# Side-chain substitutions in a minibinder against MqsR

A lysine projects from a helix of the mRNA interferase MqsR from Coriobacteriia, placing a positive charge beside a run of largely hydrophobic strand residues. This surface and its neighboring loops form the site for a 69-residue, four-helix minibinder. All structures and outcomes described here are computed rather than measured, and real binding may differ.

Target sequence: MIKKRRIPHYDLFLVKRLINEGRYFETKKSLRWLATHGYDQSIAKRIILSLDEAEFVESLPPPREGGTWADVYRCSYEDEEIEGTFYVKFILSEDMLVVVLMSCKEWGYGW

Starting binder sequence: DEEIEKAIKKDFGFEELLYQGLADEEDFKLKIKIAKEVLKEKGKDASNKEEILKYKDEIVEKFIKKRNQ

Here is the predicted structure of the unmutated complex.
Amino acid sequence: MIKKRRIPHYDLFLVKRLINEGRYFETKKSLRWLATHGYDQSIAKRIILSLDEAEFVESLPPPREGGTWADVYRCSYEDEEIEGTFYVKFILSEDMLVVVLMSCKEWGYGW
Amino acid sequence: DEEIEKAIKKDFGFEELLYQGLADEEDFKLKIKIAKEVLKEKGKDASNKEEILKYKDEIVEKFIKKRNQ
């Protein structure tokens, strides 16, 4: 069984560039979770762009051999609209598209 | 149509997204529909894998735009 890793699988600078270029989407589960709390996908972009390499938590193995690893970051984020401790999980697909799953500690798990 | 499905699953990496539950069948069908529309607009053969991959970036861009509405 492959264990989680303490080293990022993806280059955060590349991920942020893709996010800025709009090359991303959130899972429907994550979008519904944000909508339940009055937010839309734009909040995820702001939070991801705020991430620091030091906020890296772990890289999770794919559920099957040869699959895609996912990186997890945890940040304390605050702006005029939203405040919380956010866990951001993302993968980079074969077509260079960032797929994002996000949750907030203060709201309980959304996925 | 079969070639587009194969390309979206393998070359666009959608199979892994479906397997991990990060995208669903509705997302898959949407990306296929968009790929068909892009190739039709360009007057290209949808059964030609090389043509499908040639327009990968446009297909992805339109998928994101529609998905994020």

Residues belong to the binder unless assigned to the target. In the starting model, Asp24, Glu26 and Asp27 gather around the lysine, target Lys28. Helix 2 lies against the loop carrying target Pro63 and Arg64, while helix 4 crosses target Arg23 and Phe25. Each variant is built from the incumbent, the best design so far, and compared with it.

## Asp24→Glu

Asp24→Glu, in the loop between helices 2 and 3, scores below the starting design. Aspartate rests against target Lys28 and forms a salt bridge with it, whereas glutamate holds no steady contact. The pose shifts, and Glu16 and Gln20 lose their hydrogen bonds to the backbone of target Thr68. Since the charge is unchanged, side-chain length appears to matter here.

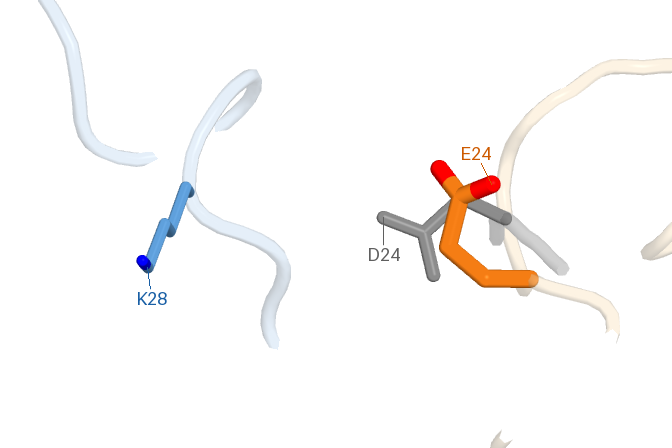
Asp24→Glu beside target Lys28, with the old side chain in gray, the new one in orange and the target in blue. Each close-up shows one of several predicted models, with close polar atoms joined by dashes; some don't hold up in repeat predictions, and the text doesn't count them.

## Glu15→Ile/Leu17→Phe/Asp27→Trp/Lys56→Glu

The calculation strongly disfavors Glu15→Ile/Leu17→Phe/Asp27→Trp/Lys56→Glu and finds no reliable placement for it. Previously, Leu17 in helix 2 lay against target Ile91, Ser93 and Val99, Asp27 paired with target Lys28, and Lys56 in helix 4 touched target Asp95. Added bulk, a lost salt bridge or repulsion between acids could each contribute, but their effects cannot be separated.

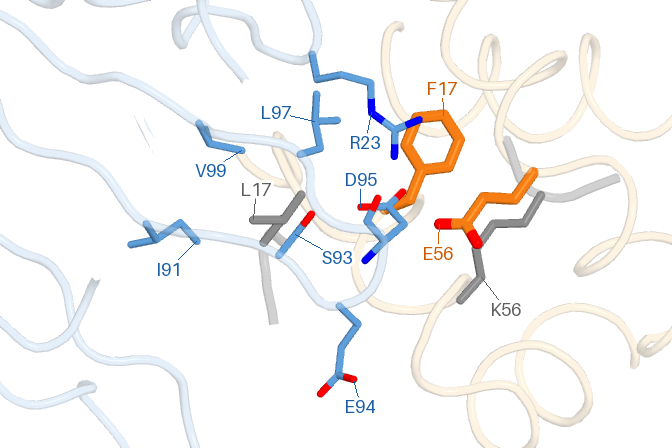
Leu17→Phe and Lys56→Glu laid onto the earlier pose, near target Ile91, Ser93, Asp95 and Val99.

## Ala23→Glu

The loop substitution Ala23→Glu underperforms badly in silico. Alanine only grazes target Phe25, yet with glutamate the binder can no longer be placed confidently. A larger, charged group probably fits poorly beside this aromatic ring, where it may have to shed water without gaining a partner.

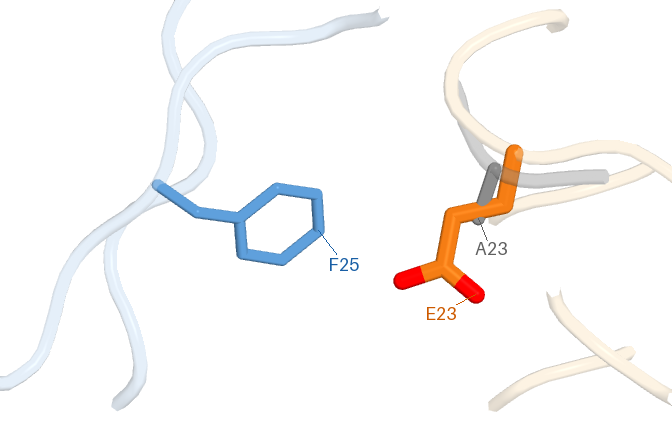
Ala23→Glu beside target Phe25.

## Phe63→Leu

In helix 4, Phe63→Leu scores below the incumbent. Phenylalanine packs against target Phe25 and Leu97, while leucine keeps steady contact with neither. Hydrophobicity alone seems insufficient, and the ring's reach and broad face may be needed to span the gap.

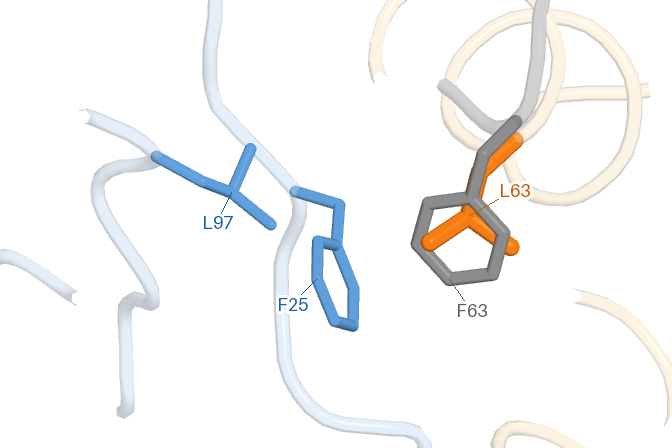
Phe63→Leu with target Phe25 and Leu97.

## Arg67→Tyr

Arg67→Tyr, near the end of helix 4, is disfavored. Both side chains lie against target Phe25 and Lys28 and hydrogen-bond to the backbone of target Glu26. Tyrosine even adds a bond to the backbone of target Lys28, so the contacts do not explain the decline.

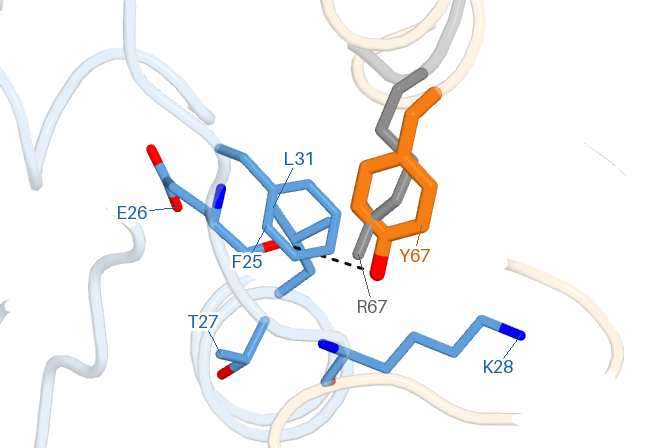
Arg67→Tyr with target Phe25, Glu26 and Lys28.

## Ala7→Val

Ala7→Val, in helix 1, outperforms the starting design in silico and becomes the incumbent. Neither residue steadily touches the target. Elsewhere, Phe12, Lys31 and Lys56 gain contacts with target Glu94, Phe12 leaves target Asp95, and the hydrogen bonds to target Thr68 disappear. The benefit is presumably indirect, perhaps through altered packing among the binder's helices.

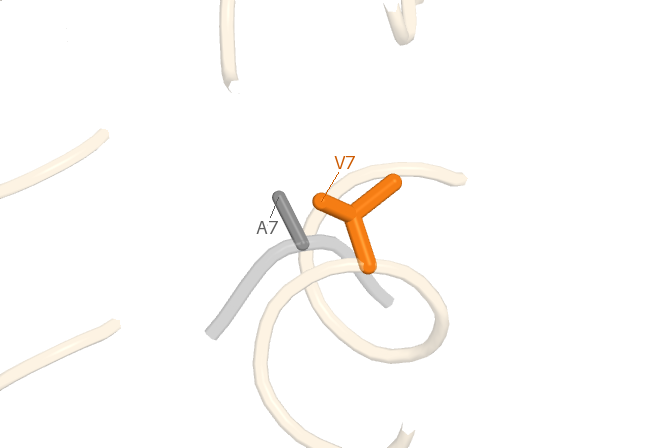
Ala7→Val, with no target residue close enough to draw.

## Gln20→Met

With Gln20→Met in helix 2, the variant scores below the new incumbent. Methionine touches target Pro63 just as glutamine does, but the recently acquired contacts with target Glu94 are lost, partly in exchange for target Asp95. A polar amide may suit this position better than a thioether, although the local contacts show no difference.

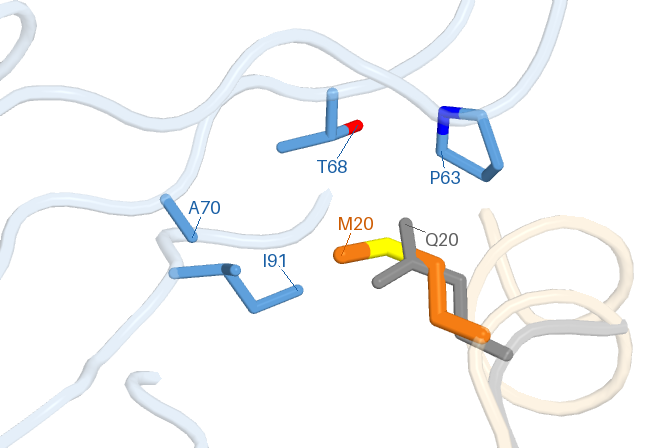
Gln20→Met among target Pro63, Thr68, Ala70 and Ile91.

## Arg67→Tyr revisited

In the design carrying Val7, Arg67→Tyr falls far below the incumbent. Tyrosine again preserves the contacts with target Phe25, Glu26 and Lys28. Among other rearrangements, however, Asp24 stops packing against target Lys28. The rigid ring may accommodate this neighborhood less well than flexible arginine, a tentative reading consistent with both tyrosine variants.

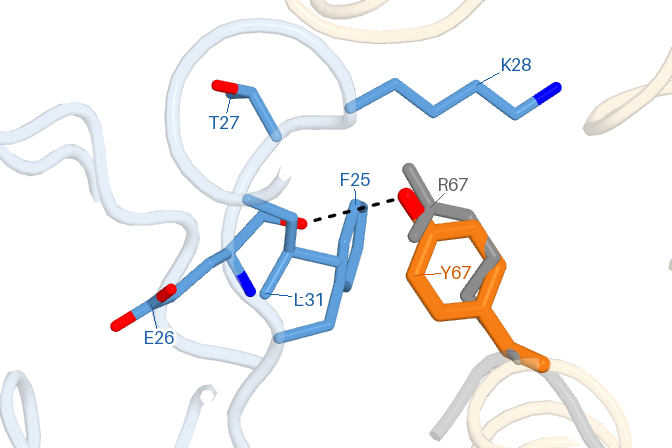
Arg67→Tyr beside target Phe25, Glu26, Thr27, Lys28 and Leu31.

## Phe12→Trp/Phe14→Leu/Glu15→Asp/Arg67→Glu

Phe12→Trp/Phe14→Leu/Glu15→Asp/Arg67→Glu is heavily disfavored and yields no dependable pose. In the incumbent, Phe12 in helix 1 rests on target Glu94, while Phe14 and Glu15 in helix 2 make only glancing contact. Reversing the charge at position 67 removes the side-chain donor to the backbone of target Glu26. That is a plausible cost, though the other substitutions may matter as much.

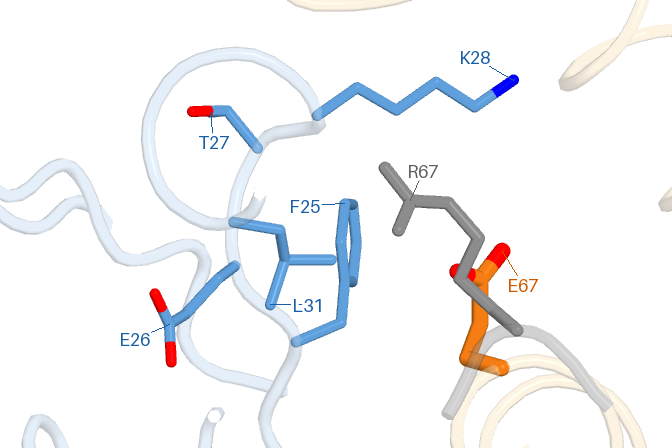
Arg67→Glu laid onto the earlier pose, near target Phe25, Glu26 and Lys28.

## Lys31→Leu

The calculation favors Lys31→Leu in helix 3, and it is carried forward. The salt bridge to target Glu94 disappears, and leucine makes no steady target contact of its own. Phe12 and Phe14, however, now pack against target Met96, which Ile64 leaves, and Gln20 regains its hydrogen bond to target Thr68. Aromatic rings pair well with methionine, so the new arrangement may be worth more than the salt bridge it replaces.

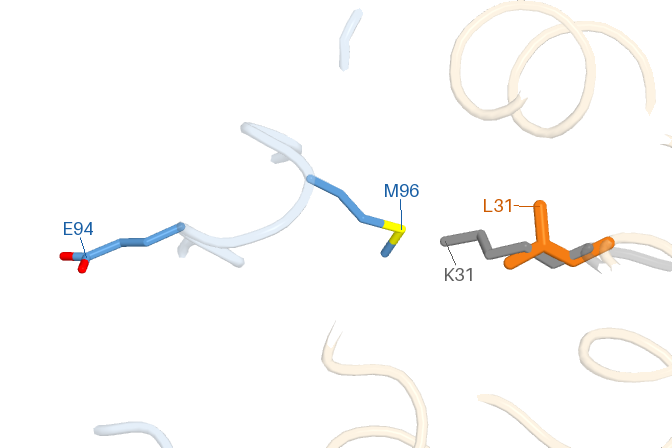
Lys31→Leu with target Glu94 and Met96.

## Ile32→Val

Ile32→Val scores about level with the incumbent and is not retained. This helix 3 position has no lasting target contact in either form, and the binder apparently tolerates losing a little bulk there.

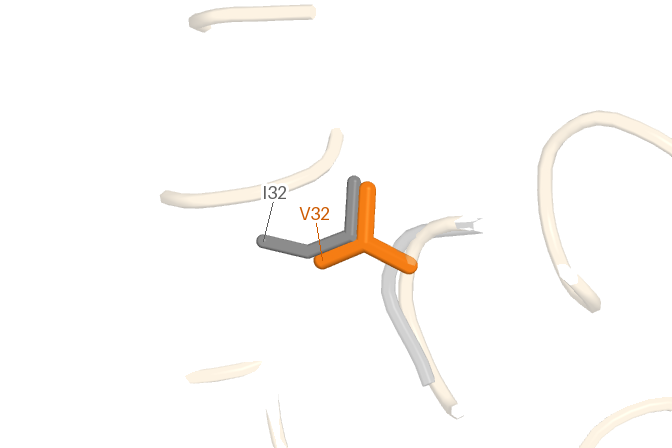
Ile32→Val, with no target residue near enough to show.

## Phe12→Lys/Leu22→Ile/Asp24→Gln/Glu26→Trp

Phe12→Lys/Leu22→Ile/Asp24→Gln/Glu26→Trp underperforms by a wide margin, leaving the pose uncertain. It removes the charges with which Asp24 and Glu26 engage target Lys28, along with the Phe12 ring on target Met96. It also reshapes loop residue Leu22, which lay against target Thr27, Ile91 and Met102. Both charge pairing and hydrophobic fit probably suffer.

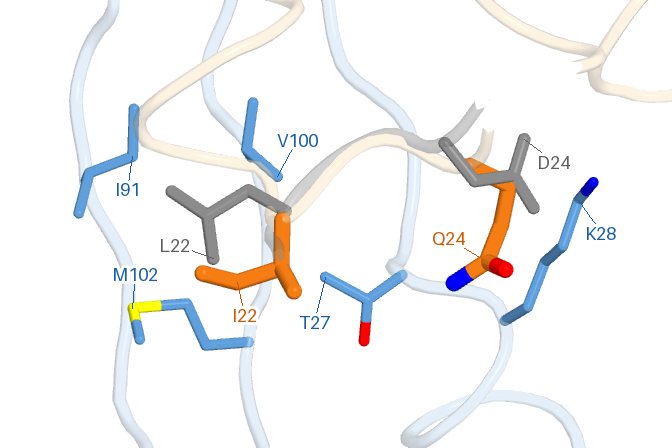
Leu22→Ile and Asp24→Gln laid onto the earlier pose, near target Thr27, Lys28, Ile91 and Met102.

## Glu15→Gln/Tyr19→Glu/Leu22→Val/Arg67→Gln

The combination Glu15→Gln/Tyr19→Glu/Leu22→Val/Arg67→Gln scores below the incumbent. In helix 2, Glu19 gains a salt bridge to target Arg64 but gives up tyrosine's packing on target Pro63. Glu16 meanwhile loses its own bridge to that arginine, suggesting an exchange of partners with little net gain. Val22 keeps leucine's contacts, Gln15 has no steady partner, and Gln67 retains only target Phe25. Phe12 and Phe14 also leave target Met96, so no single cause can be assigned.

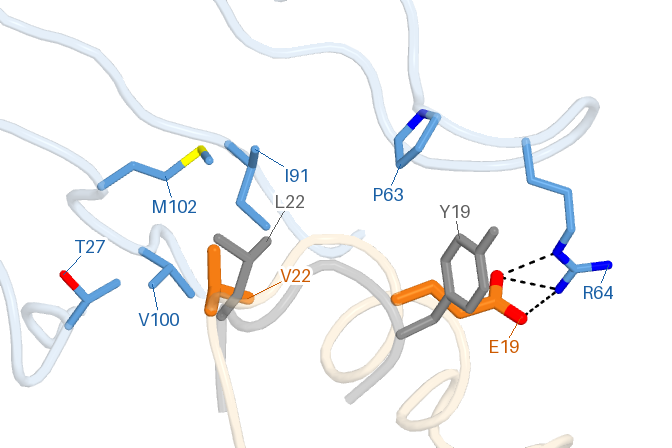
Leu22→Val and Tyr19→Glu with target Thr27, Pro63, Arg64, Ile91 and Met102.

## Phe12→Leu/Phe14→Arg/Asp24→Lys/Val60→Phe

Phe12→Leu/Phe14→Arg/Asp24→Lys/Val60→Phe is strongly disfavored, and no trustworthy complex emerges. Phe12, Phe14 and helix 4 residue Val60 all touch target Met96 in the incumbent, so its hydrophobic surroundings change at once. Lys24 also puts a positive charge where an acid paired with target Lys28. Either disturbance could account for the result.

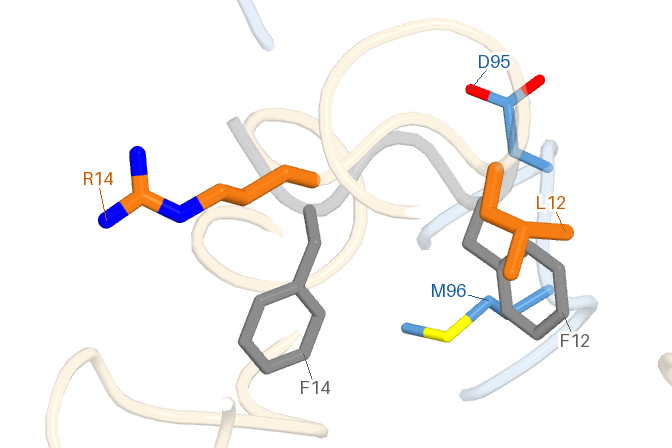
Phe12→Leu and Phe14→Arg laid onto the earlier pose, beside target Asp95 and Met96.

## Asp24→Ser

On its own, Asp24→Ser scores far below the incumbent. The short, neutral serine cannot form the salt bridge and scarcely reaches target Lys28. Farther away, Phe12 loses target Met96 and Leu22 loses target Met102. Taken with the glutamate variant, this suggests that the loop needs both the charge and the geometry of aspartate.

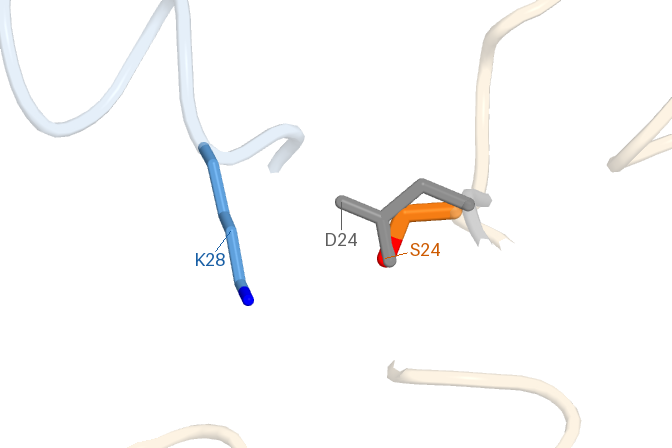
Asp24→Ser beside target Lys28.

## Glu3→Lys/Leu31→Phe/Ile32→Val/Ile34→Val

The calculation is essentially indifferent to Glu3→Lys/Leu31→Phe/Ile32→Val/Ile34→Val, so the incumbent stands. Unlike leucine, Phe31 reaches target Met96 from helix 3. Leu17 joins it there while Phe14 withdraws, and these changes may offset one another. The other substituted positions have no steady target contact before or after.

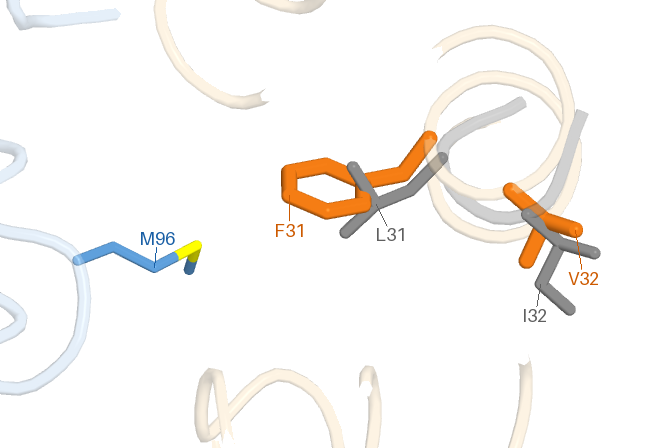
Leu31→Phe and Ile32→Val with target Met96.

## Glu3→Lys

Taken alone, Glu3→Lys performs much like the incumbent and is not adopted. Neither side chain engages the target from this position early in helix 1, which probably explains why a full charge reversal is tolerated.

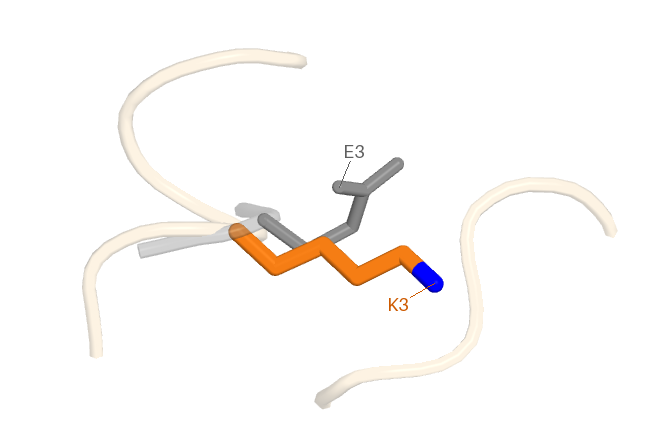
Glu3→Lys, with no target residue within drawing range.

## Glu3→Lys/Lys29→Glu/Ile34→Val/Ile64→Val

Glu3→Lys/Lys29→Glu/Ile34→Val/Ile64→Val scores above the incumbent and replaces it. Only position 64, in helix 4, touches the target: valine keeps the contact with target Val98 and drops that with target Arg23. The contacts offer no clear reason for the gain. Glu3→Lys makes little difference alone, and the effects of the helix 3 substitutions at 29 and 34 cannot be separated from that of Val64.

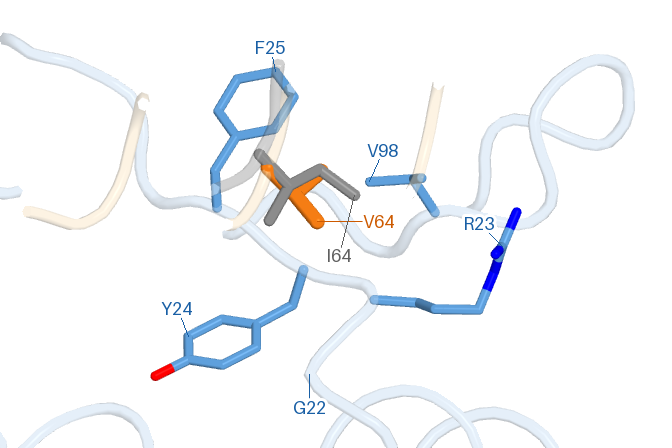
Ile64→Val near target Arg23, Phe25 and Val98.

## Gln20→Met revisited

In this background, Gln20→Met underperforms severely in silico. Methionine still touches target Pro63 but cannot reproduce glutamine's hydrogen bond to the backbone of target Thr68. Phe12 also loses target Met96, and Leu22 loses target Met102. The missing bond may explain why the penalty is larger than before, but methionine is disfavored even when the incumbent lacks that bond.

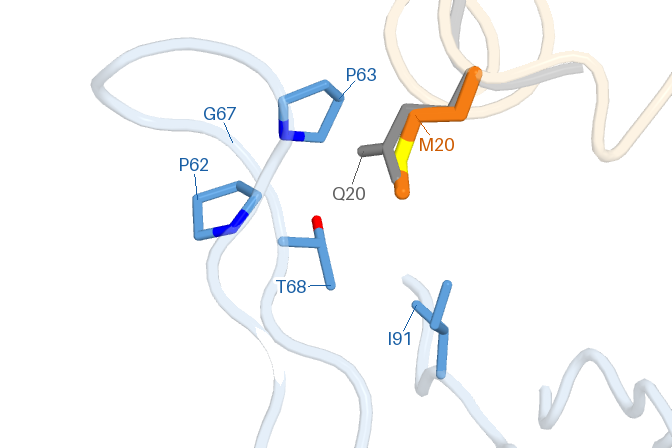
Gln20→Met among target Pro62, Pro63, Gly67, Thr68 and Ile91.

## The resulting design

The best design overall carries Glu3→Lys/Ala7→Val/Lys29→Glu/Lys31→Leu/Ile34→Val/Ile64→Val. It scores far above the starting design, and its interface is predicted with confidence.

Final binder sequence: DEKIEKVIKKDFGFEELLYQGLADEEDFELLIKVAKEVLKEKGKDASNKEEILKYKDEIVEKFVKKRNQ

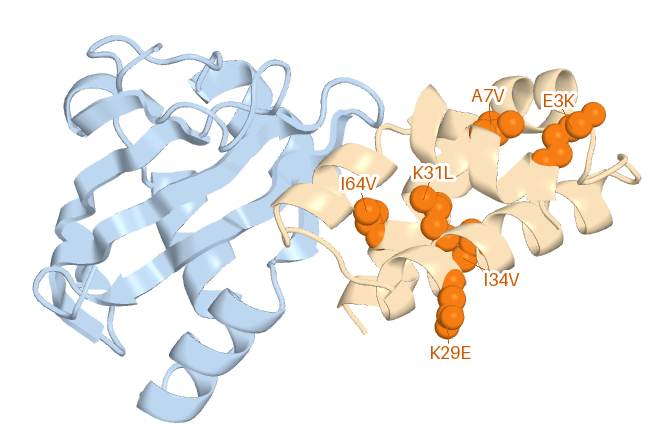
The final complex, with the target in pale blue, the binder in pale orange and side chains that differ from the start as orange spheres.

## What the predictions favor against MqsR

The predictions favor acidic partners for target Lys28, with aspartate specifically at position 24, accompanied by Glu26. Around target Phe25 they prefer a small Ala23, an aromatic Phe63 and a flexible, hydrogen-bonding Arg67. Along the loop from target Pro63 to Thr68, they prefer the amide of Gln20, flanked by Tyr19 and Glu16, which engage target Arg64.

Other features rest on modelled contacts, without support from isolated substitutions. Hydrophobic Phe12, Phe14 and Val60 surround target Met96, Leu22 covers target Ile91 and Met102, and Val64 meets target Val98. The acids Asp57 and Glu61 pair with target Arg23.

The calculation argues against lengthening or neutralizing Asp24, placing glutamate at 23, reducing Phe63 to leucine, or introducing methionine at 20 or tyrosine at 67. It also disfavors every variant here that replaces several interface residues together. The favored designs keep the central side chains intact and change mostly positions without steady target contact in the resulting model, as with the hydrophobic Val7 and Leu31.